Minibinder edits against ThiS

The target is thiamine biosynthesis protein ThiS from Thermostichus lividus.

Target sequence: MVIYVNGNPHSLERSLSILELCQVLGIHPRLVAIEYNGEILHRQFWQATQVNSGDRLEIVTIVGGG

Starting binder: PPSEEEELRRKLEEAAEGLEKKLEEFEKLKNPSEALREAIEETREFLSALTRKLEESGGGEPYSPRSYRVLIRYIHALQKELEELKRAQ

Modelled complex:
């Protein structure tokens, strides 16, 4: 399946939760803002929300790497 | 006239300042519900980090216009969440 993160395609072998996706992408799930298919997705929903083929996410981090 | 990025950065700073004032009020509440307390703490952490990031970027633009819009919407969503949790307790 393919999803789009910040406009870039990502191939996934299976559906992932938002939290699992962050791990795969190397994004620490603290201090980020996530827009899921045009709507803000609050952090309380990240564990339960599974991505589907064609989904679009905007993930904005506010902490740089170190 | 200011660029789109400069205008959006200013709007983000205004939204963050507005949330800061509201958050200070929420932080003074006595005996908030566990959900509200957690939301307050998480909001404080996010807002402090965002403010630091914007200050560190100085004269450069740290975000695209799309990212600025997401951040502005997120700030408003955090404020709304706090207000809803307070109403529910």
């Amino acid at each position: 399946m393919v999803i789009y993160v910040n406009g870039n395609p990502h191939s996934l072998e299976r559906s992932l939760s938002i939290l699992e996706l962050c791990q795969v992408l190397g994004i620490h799930p603290r201090l980020v803002a996530i827009e899921y298919n045009g709507e803000i997705l609050h952090r309380q929903f990240w564990q339960a929300t599974q991505v589907n083929s064609g989904d679009r996410l905007e993930i904005v981090t506010i902490v740089g790497g170190g | 006239p200011p660029s789109e990025e400069e205008e959006l950065r200013r709007k983000l700073e205004e939204a963050a300042e507005g949330l800061e004032k509201k958050l200070e009020e929420f932080e003074k509440l006595k005996n908030p519900s566990e959900a509200l307390r957690e939301a307050i703490e998480e909001t404080r952490e996010f807002l402090s980090a965002l403010t630091r990031k914007l200050e560190e970027s100085g004269g450069g633009e740290p975000y695209s216009p799309r990212s600025y819009r997401v951040l502005i919407r997120y700030i408003h969503a955090l404020q709304k969440e706090l207000e809803e949790l307070k109403r529910a307790q």

All structures and outcomes here are computed, not measured at the bench.

1. Candidate F46L+A49S edits binder F46, which rests against target L31, V32 and I62, and binder A49, which meets target L31 and I62. Predicted affinity decreases sharply. Leucine retains only target I62, and serine grazes target I62, V63 and G64. The pair probably covers this hydrophobic patch less well.

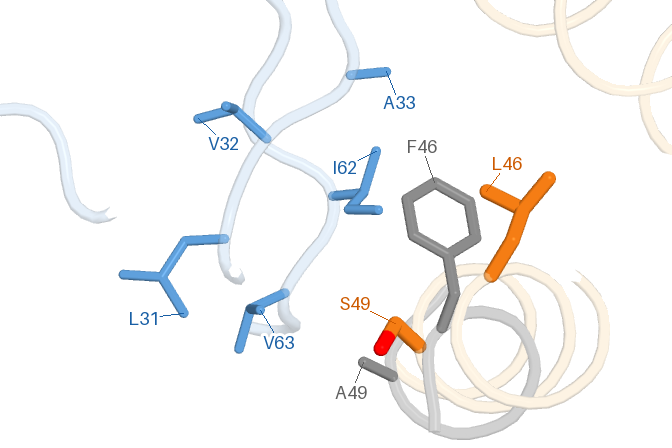
F46L+A49S near target L31, V32 and I62, with old side chains gray, new ones orange and target residues blue. In every panel, a dashed line is a polar contact in that particular model; some don't hold up in repeat predictions, and the text doesn't count them.

2. In L71P+R73D, the original leucine touches target V60, while the arginine pairs with target E35 and contacts G38 and I40. The candidate is predicted to be severely damaging. No reliable binding pose emerges. Proline may disrupt binder helix 3, and aspartate may repel target E35.

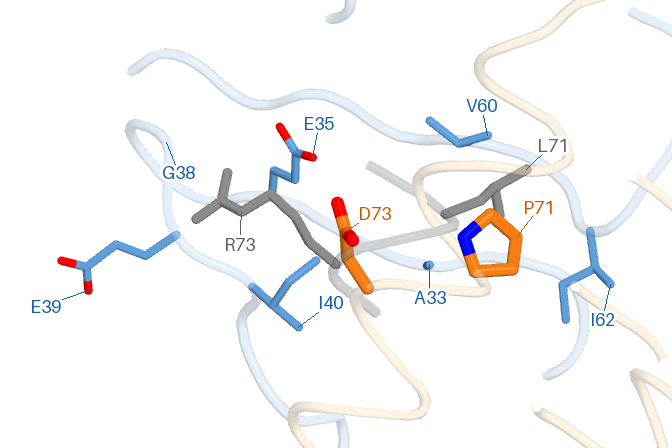
L71P+R73D with target E35, G38, I40 and V60.

3. A49D+R66N replaces an alanine against target L31 and I62 and an arginine against target E58. It is predicted to diminish binding greatly. Aspartate forms a salt bridge with target R30 and asparagine hydrogen-bonds to target E58, but neighbouring binder residues lose contacts with target L31 and I62. The polar gains apparently cannot repay the lost packing.

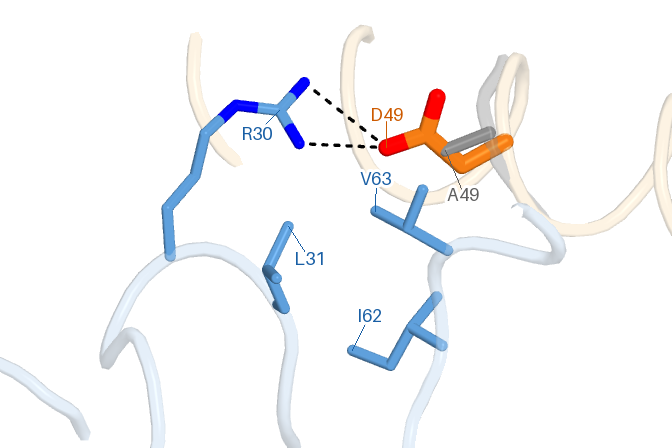
A49D among target R30, L31, I62 and V63.

4. S67A+Y74E alters a serine touching target V60 and a tyrosine covering target A33 and I40. Predicted affinity decreases. Both replacements keep those partners, but binder helix 2 loses some interactions with target L31, R43 and I62. A charge on nonpolar surface is one likely cost.

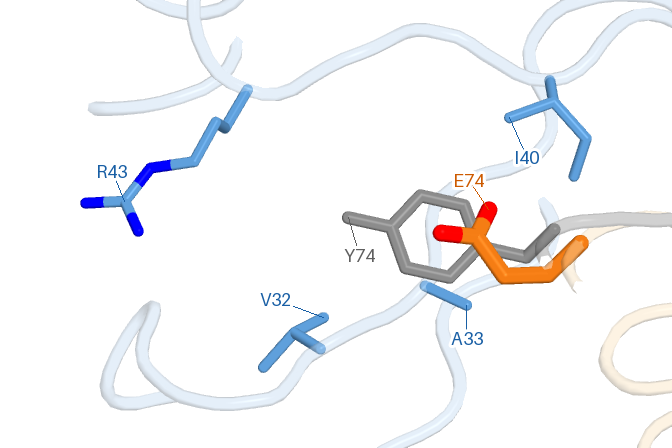
Y74E beside target A33, I40 and R43.

5. N31G+V70I changes a loop asparagine with no lasting target contact and a helix 3 valine against target E35, E58 and V60. The pair is predicted to be advantageous and is carried forward. Isoleucine also reaches target I40, and binder A39, T43 and E81 gain polar contacts with target R43. The extra carbon plausibly fills the interface better, though the glycine may contribute.

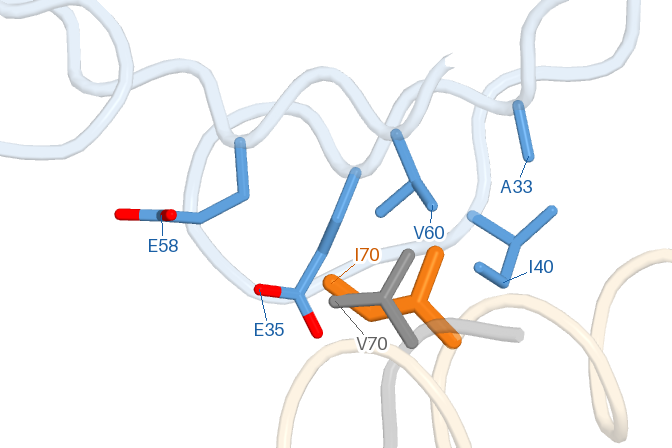
V70I among target E35, I40, E58 and V60.

6. In the best design so far, binder T43 hydrogen-bonds to target R43 and binder Y74 touches target A33. With T43Q+Y74E, predicted affinity decreases steeply. Glutamine finds no stable partner, and binder E81 loses target H42. The new glutamate pairs with target R43, which seems insufficient to offset the lost ring and hydrogen bonds.

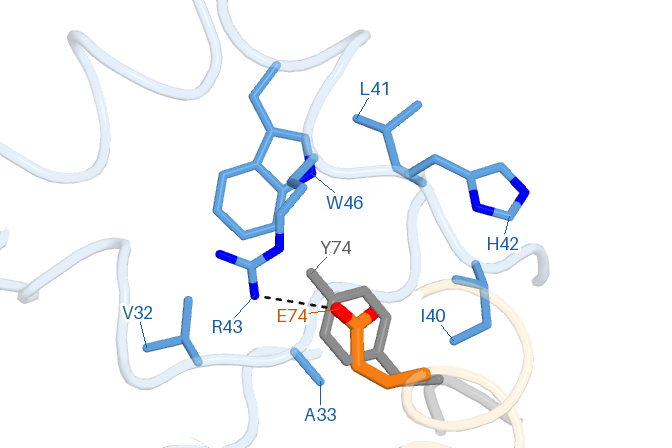
Y74E with target A33, I40, H42 and R43.

7. T43Y+E45K replaces the threonine bonded to target R43 and a glutamate that pairs with target R30 and touches L31. The edits are predicted to be highly damaging. The complex cannot be modelled with confidence, so repulsion between lysine and target R30, or crowding by tyrosine, remains conjecture.

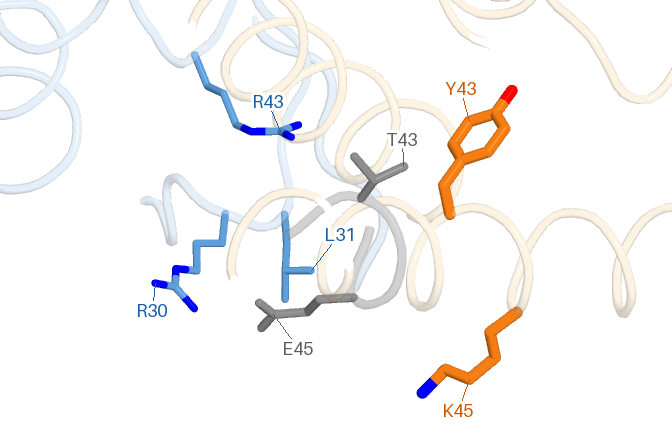
T43Y+E45K laid onto the earlier design's pose, near target R30, L31 and R43.

8. Before K53Q+R66F, the lysine lies along target I62 and hydrogen-bonds to the G64 backbone, while the arginine bridges target E35 and E58. This candidate is predicted to diminish binding. Glutamine only brushes the lysine's partners, and phenylalanine touches target E58 without any salt bridge. Lost reach and charge pairing are the likely costs.

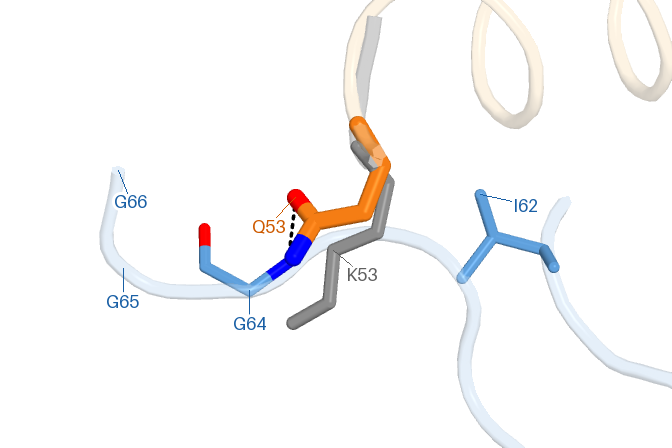
K53Q near target I62 and G64.

9. L50Y+S67I enlarges a leucine against target I62 and a serine against target V60. A large decrease in affinity is predicted. Tyrosine scarcely meets target I62, and although isoleucine keeps target V60, binder Y63 loses its hold on target V60 and T61. There may be too little room for the added bulk.

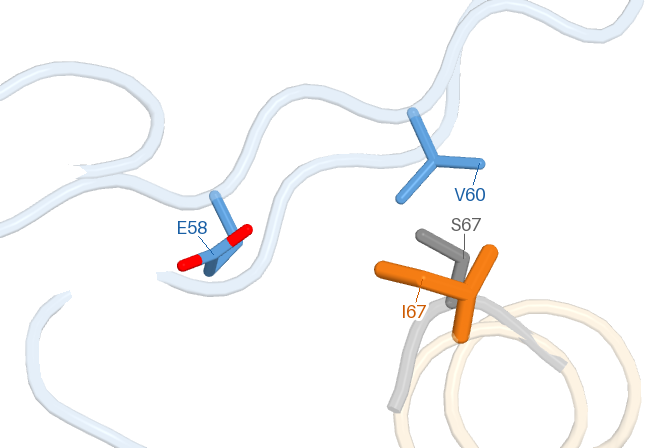
S67I beside target E58 and V60.

10. R66P+R73H edits two helix 3 arginines: the first pairs with target E35 and E58, and the second pairs with target E35 and touches I40. The combination is predicted to be damaging. Proline makes no persistent contact, and histidine keeps only target I40. Leaving both target acids without these partners probably hurts, and proline may also disturb the helix.

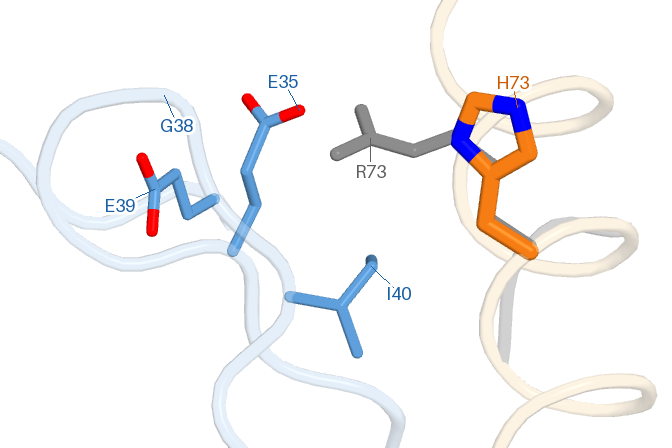
R73H with target E35, G38 and I40.

11. R66K+E81L changes the arginine bridging target E35 and E58 and a glutamate bonded to target H42 and R43. Affinity is predicted to decrease. Lysine pairs only with target E58, leucine touches target H42 without a hydrogen bond, and contacts around target R43 rearrange. A thinner polar network may be responsible.

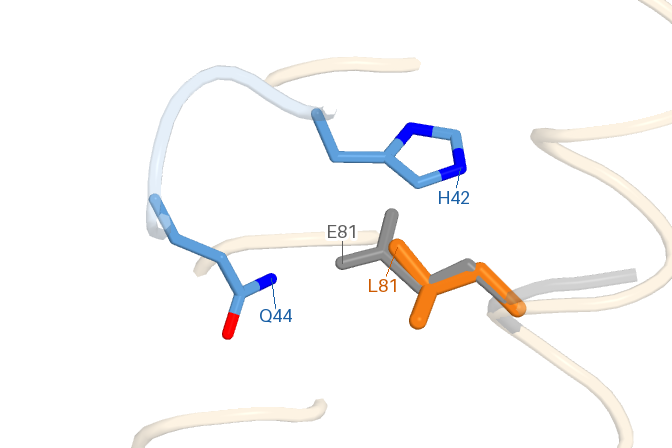
E81L near target H42 and Q44, with the old binder laid onto the new pose.

12. In Y63L+L71M, both original residues touch target V60, and the tyrosine, in a binder loop, also hydrogen-bonds to the target T61 backbone. The edits are predicted to diminish binding. Methionine adds target A33, but the new leucine only skims target V60 and loses the hydrogen bond. The loss in the loop seems to outweigh the added contact.

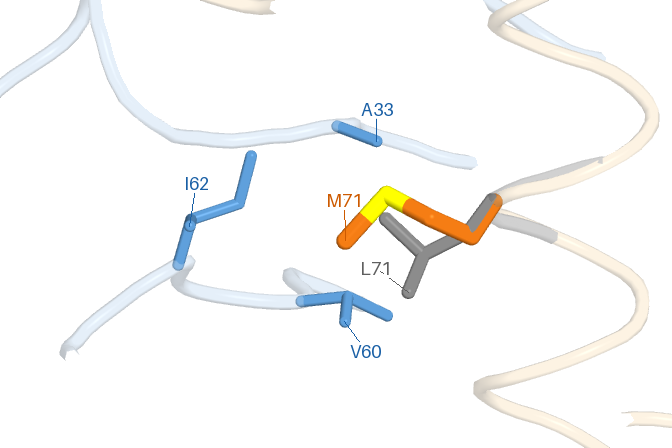
L71M among target A33, V60 and I62.

13. A39F+F46L replaces an alanine whose backbone bonds to target R43 and the phenylalanine on target L31, V32 and I62. Predicted affinity decreases greatly. Binder F39 hardly reaches target H42 and R43, and leucine again keeps only target I62. The repetition suggests that the ring at binder position 46 matters, although neither candidate isolates it.

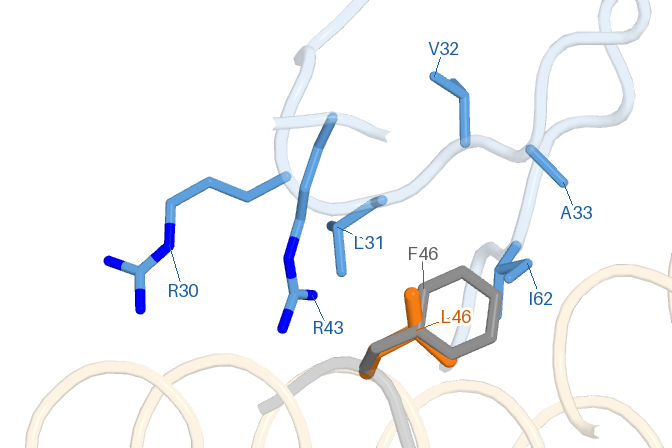
F46L with target R30, L31, V32 and I62.

14. R73G+A77L edits the arginine contacting target E35 and I40 and an alanine just within reach of target I40 and H42. The candidate is predicted to boost binding and becomes the best design so far. Glycine gives up the salt bridge, but leucine settles against target I40 and H42, and binder Y74 gains target H42. Better packing probably outweighs the loss, especially as binder R66 still pairs with target E35.

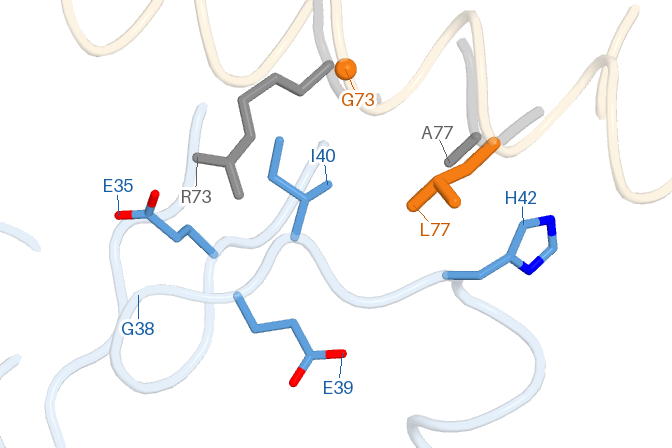
R73G+A77L near target E35, I40 and H42.

15. Y74S+E81N shortens a tyrosine that covers target A33, I40 and H42 and bonds to the R43 backbone, along with a glutamate bonded to target H42. It is predicted to be damaging. Serine merely grazes target A33 and I40, asparagine touches target H42 and bonds to Q44, and binder F46 loses target L31 and V32. Removing the ring likely leaves a gap.

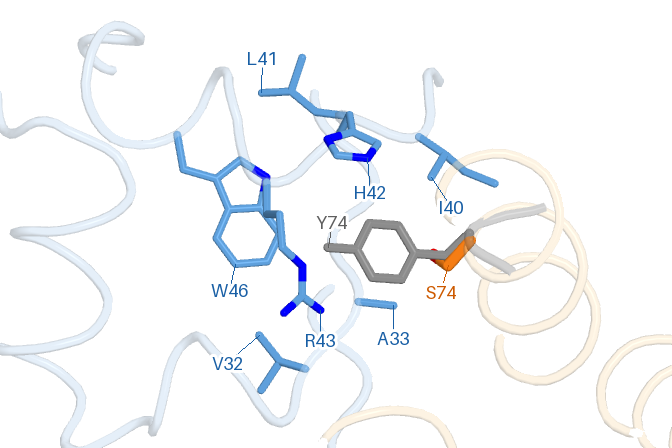
Y74S among target A33, I40, H42 and R43.

16. E41S+Y63F changes a glutamate with no consistent target partner and the tyrosine contacting target V60 and T61. The pair is predicted to be tolerated, with binding about unchanged, and is not carried forward. Serine brushes target R30, while phenylalanine lies against target V60 and I62. Ring packing may compensate for the missing hydrogen bond.

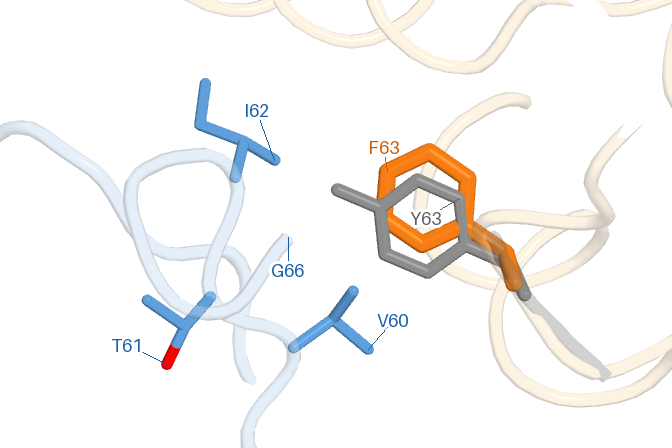
Y63F beside target V60, T61 and I62.

The best design overall is candidate 14, which carries N31G+V70I+R73G+A77L. Its interface is modelled with confidence, and it is predicted to bind better than the starting design.

Final sequence: PPSEEEELRRKLEEAAEGLEKKLEEFEKLKGPSEALREAIEETREFLSALTRKLEESGGGEPYSPRSYRILIGYIHLLQKELEELKRAQ

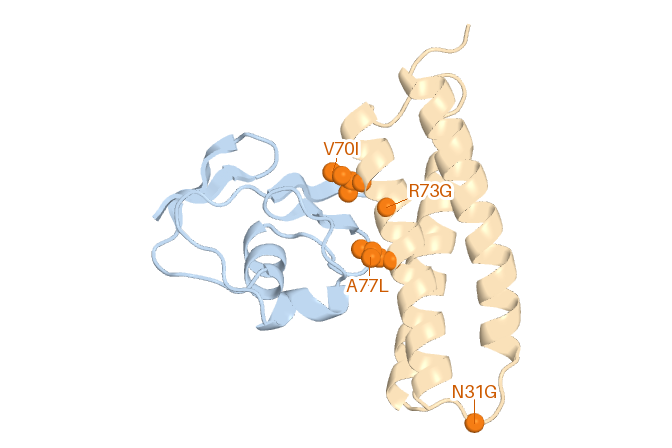
The final complex, with the target pale blue, the binder pale orange and side chains that differ from the start as orange spheres.

Because the edits come in pairs, preferences at single positions are inferences. The predictions favor a binder that covers two largely nonpolar areas of ThiS. Binder helix 2 meets the target's L31, V32 and I62 patch with an aromatic F46, a small nonpolar A49, an aliphatic L50 and a long K53. Target A33, I40, H42 and V60 suit aromatic rings at binder positions 63 and 74, a small residue at 67, and aliphatic side chains at 70, 71 and 77. Around this core, the predictions favor binder E42 and E45 facing the target's basic R30 and R43, binder R66 bridging target E35 and E58, and binder E81 hydrogen-bonding to target H42.

The hydroxyl of binder Y63 appears dispensable, as does binder R73 when L77 is present. The predictions argue against removing the binder's interface rings, putting acids at 49 or 74, enlarging 50 and 67 together, reversing interface charges, or introducing proline into helix 3.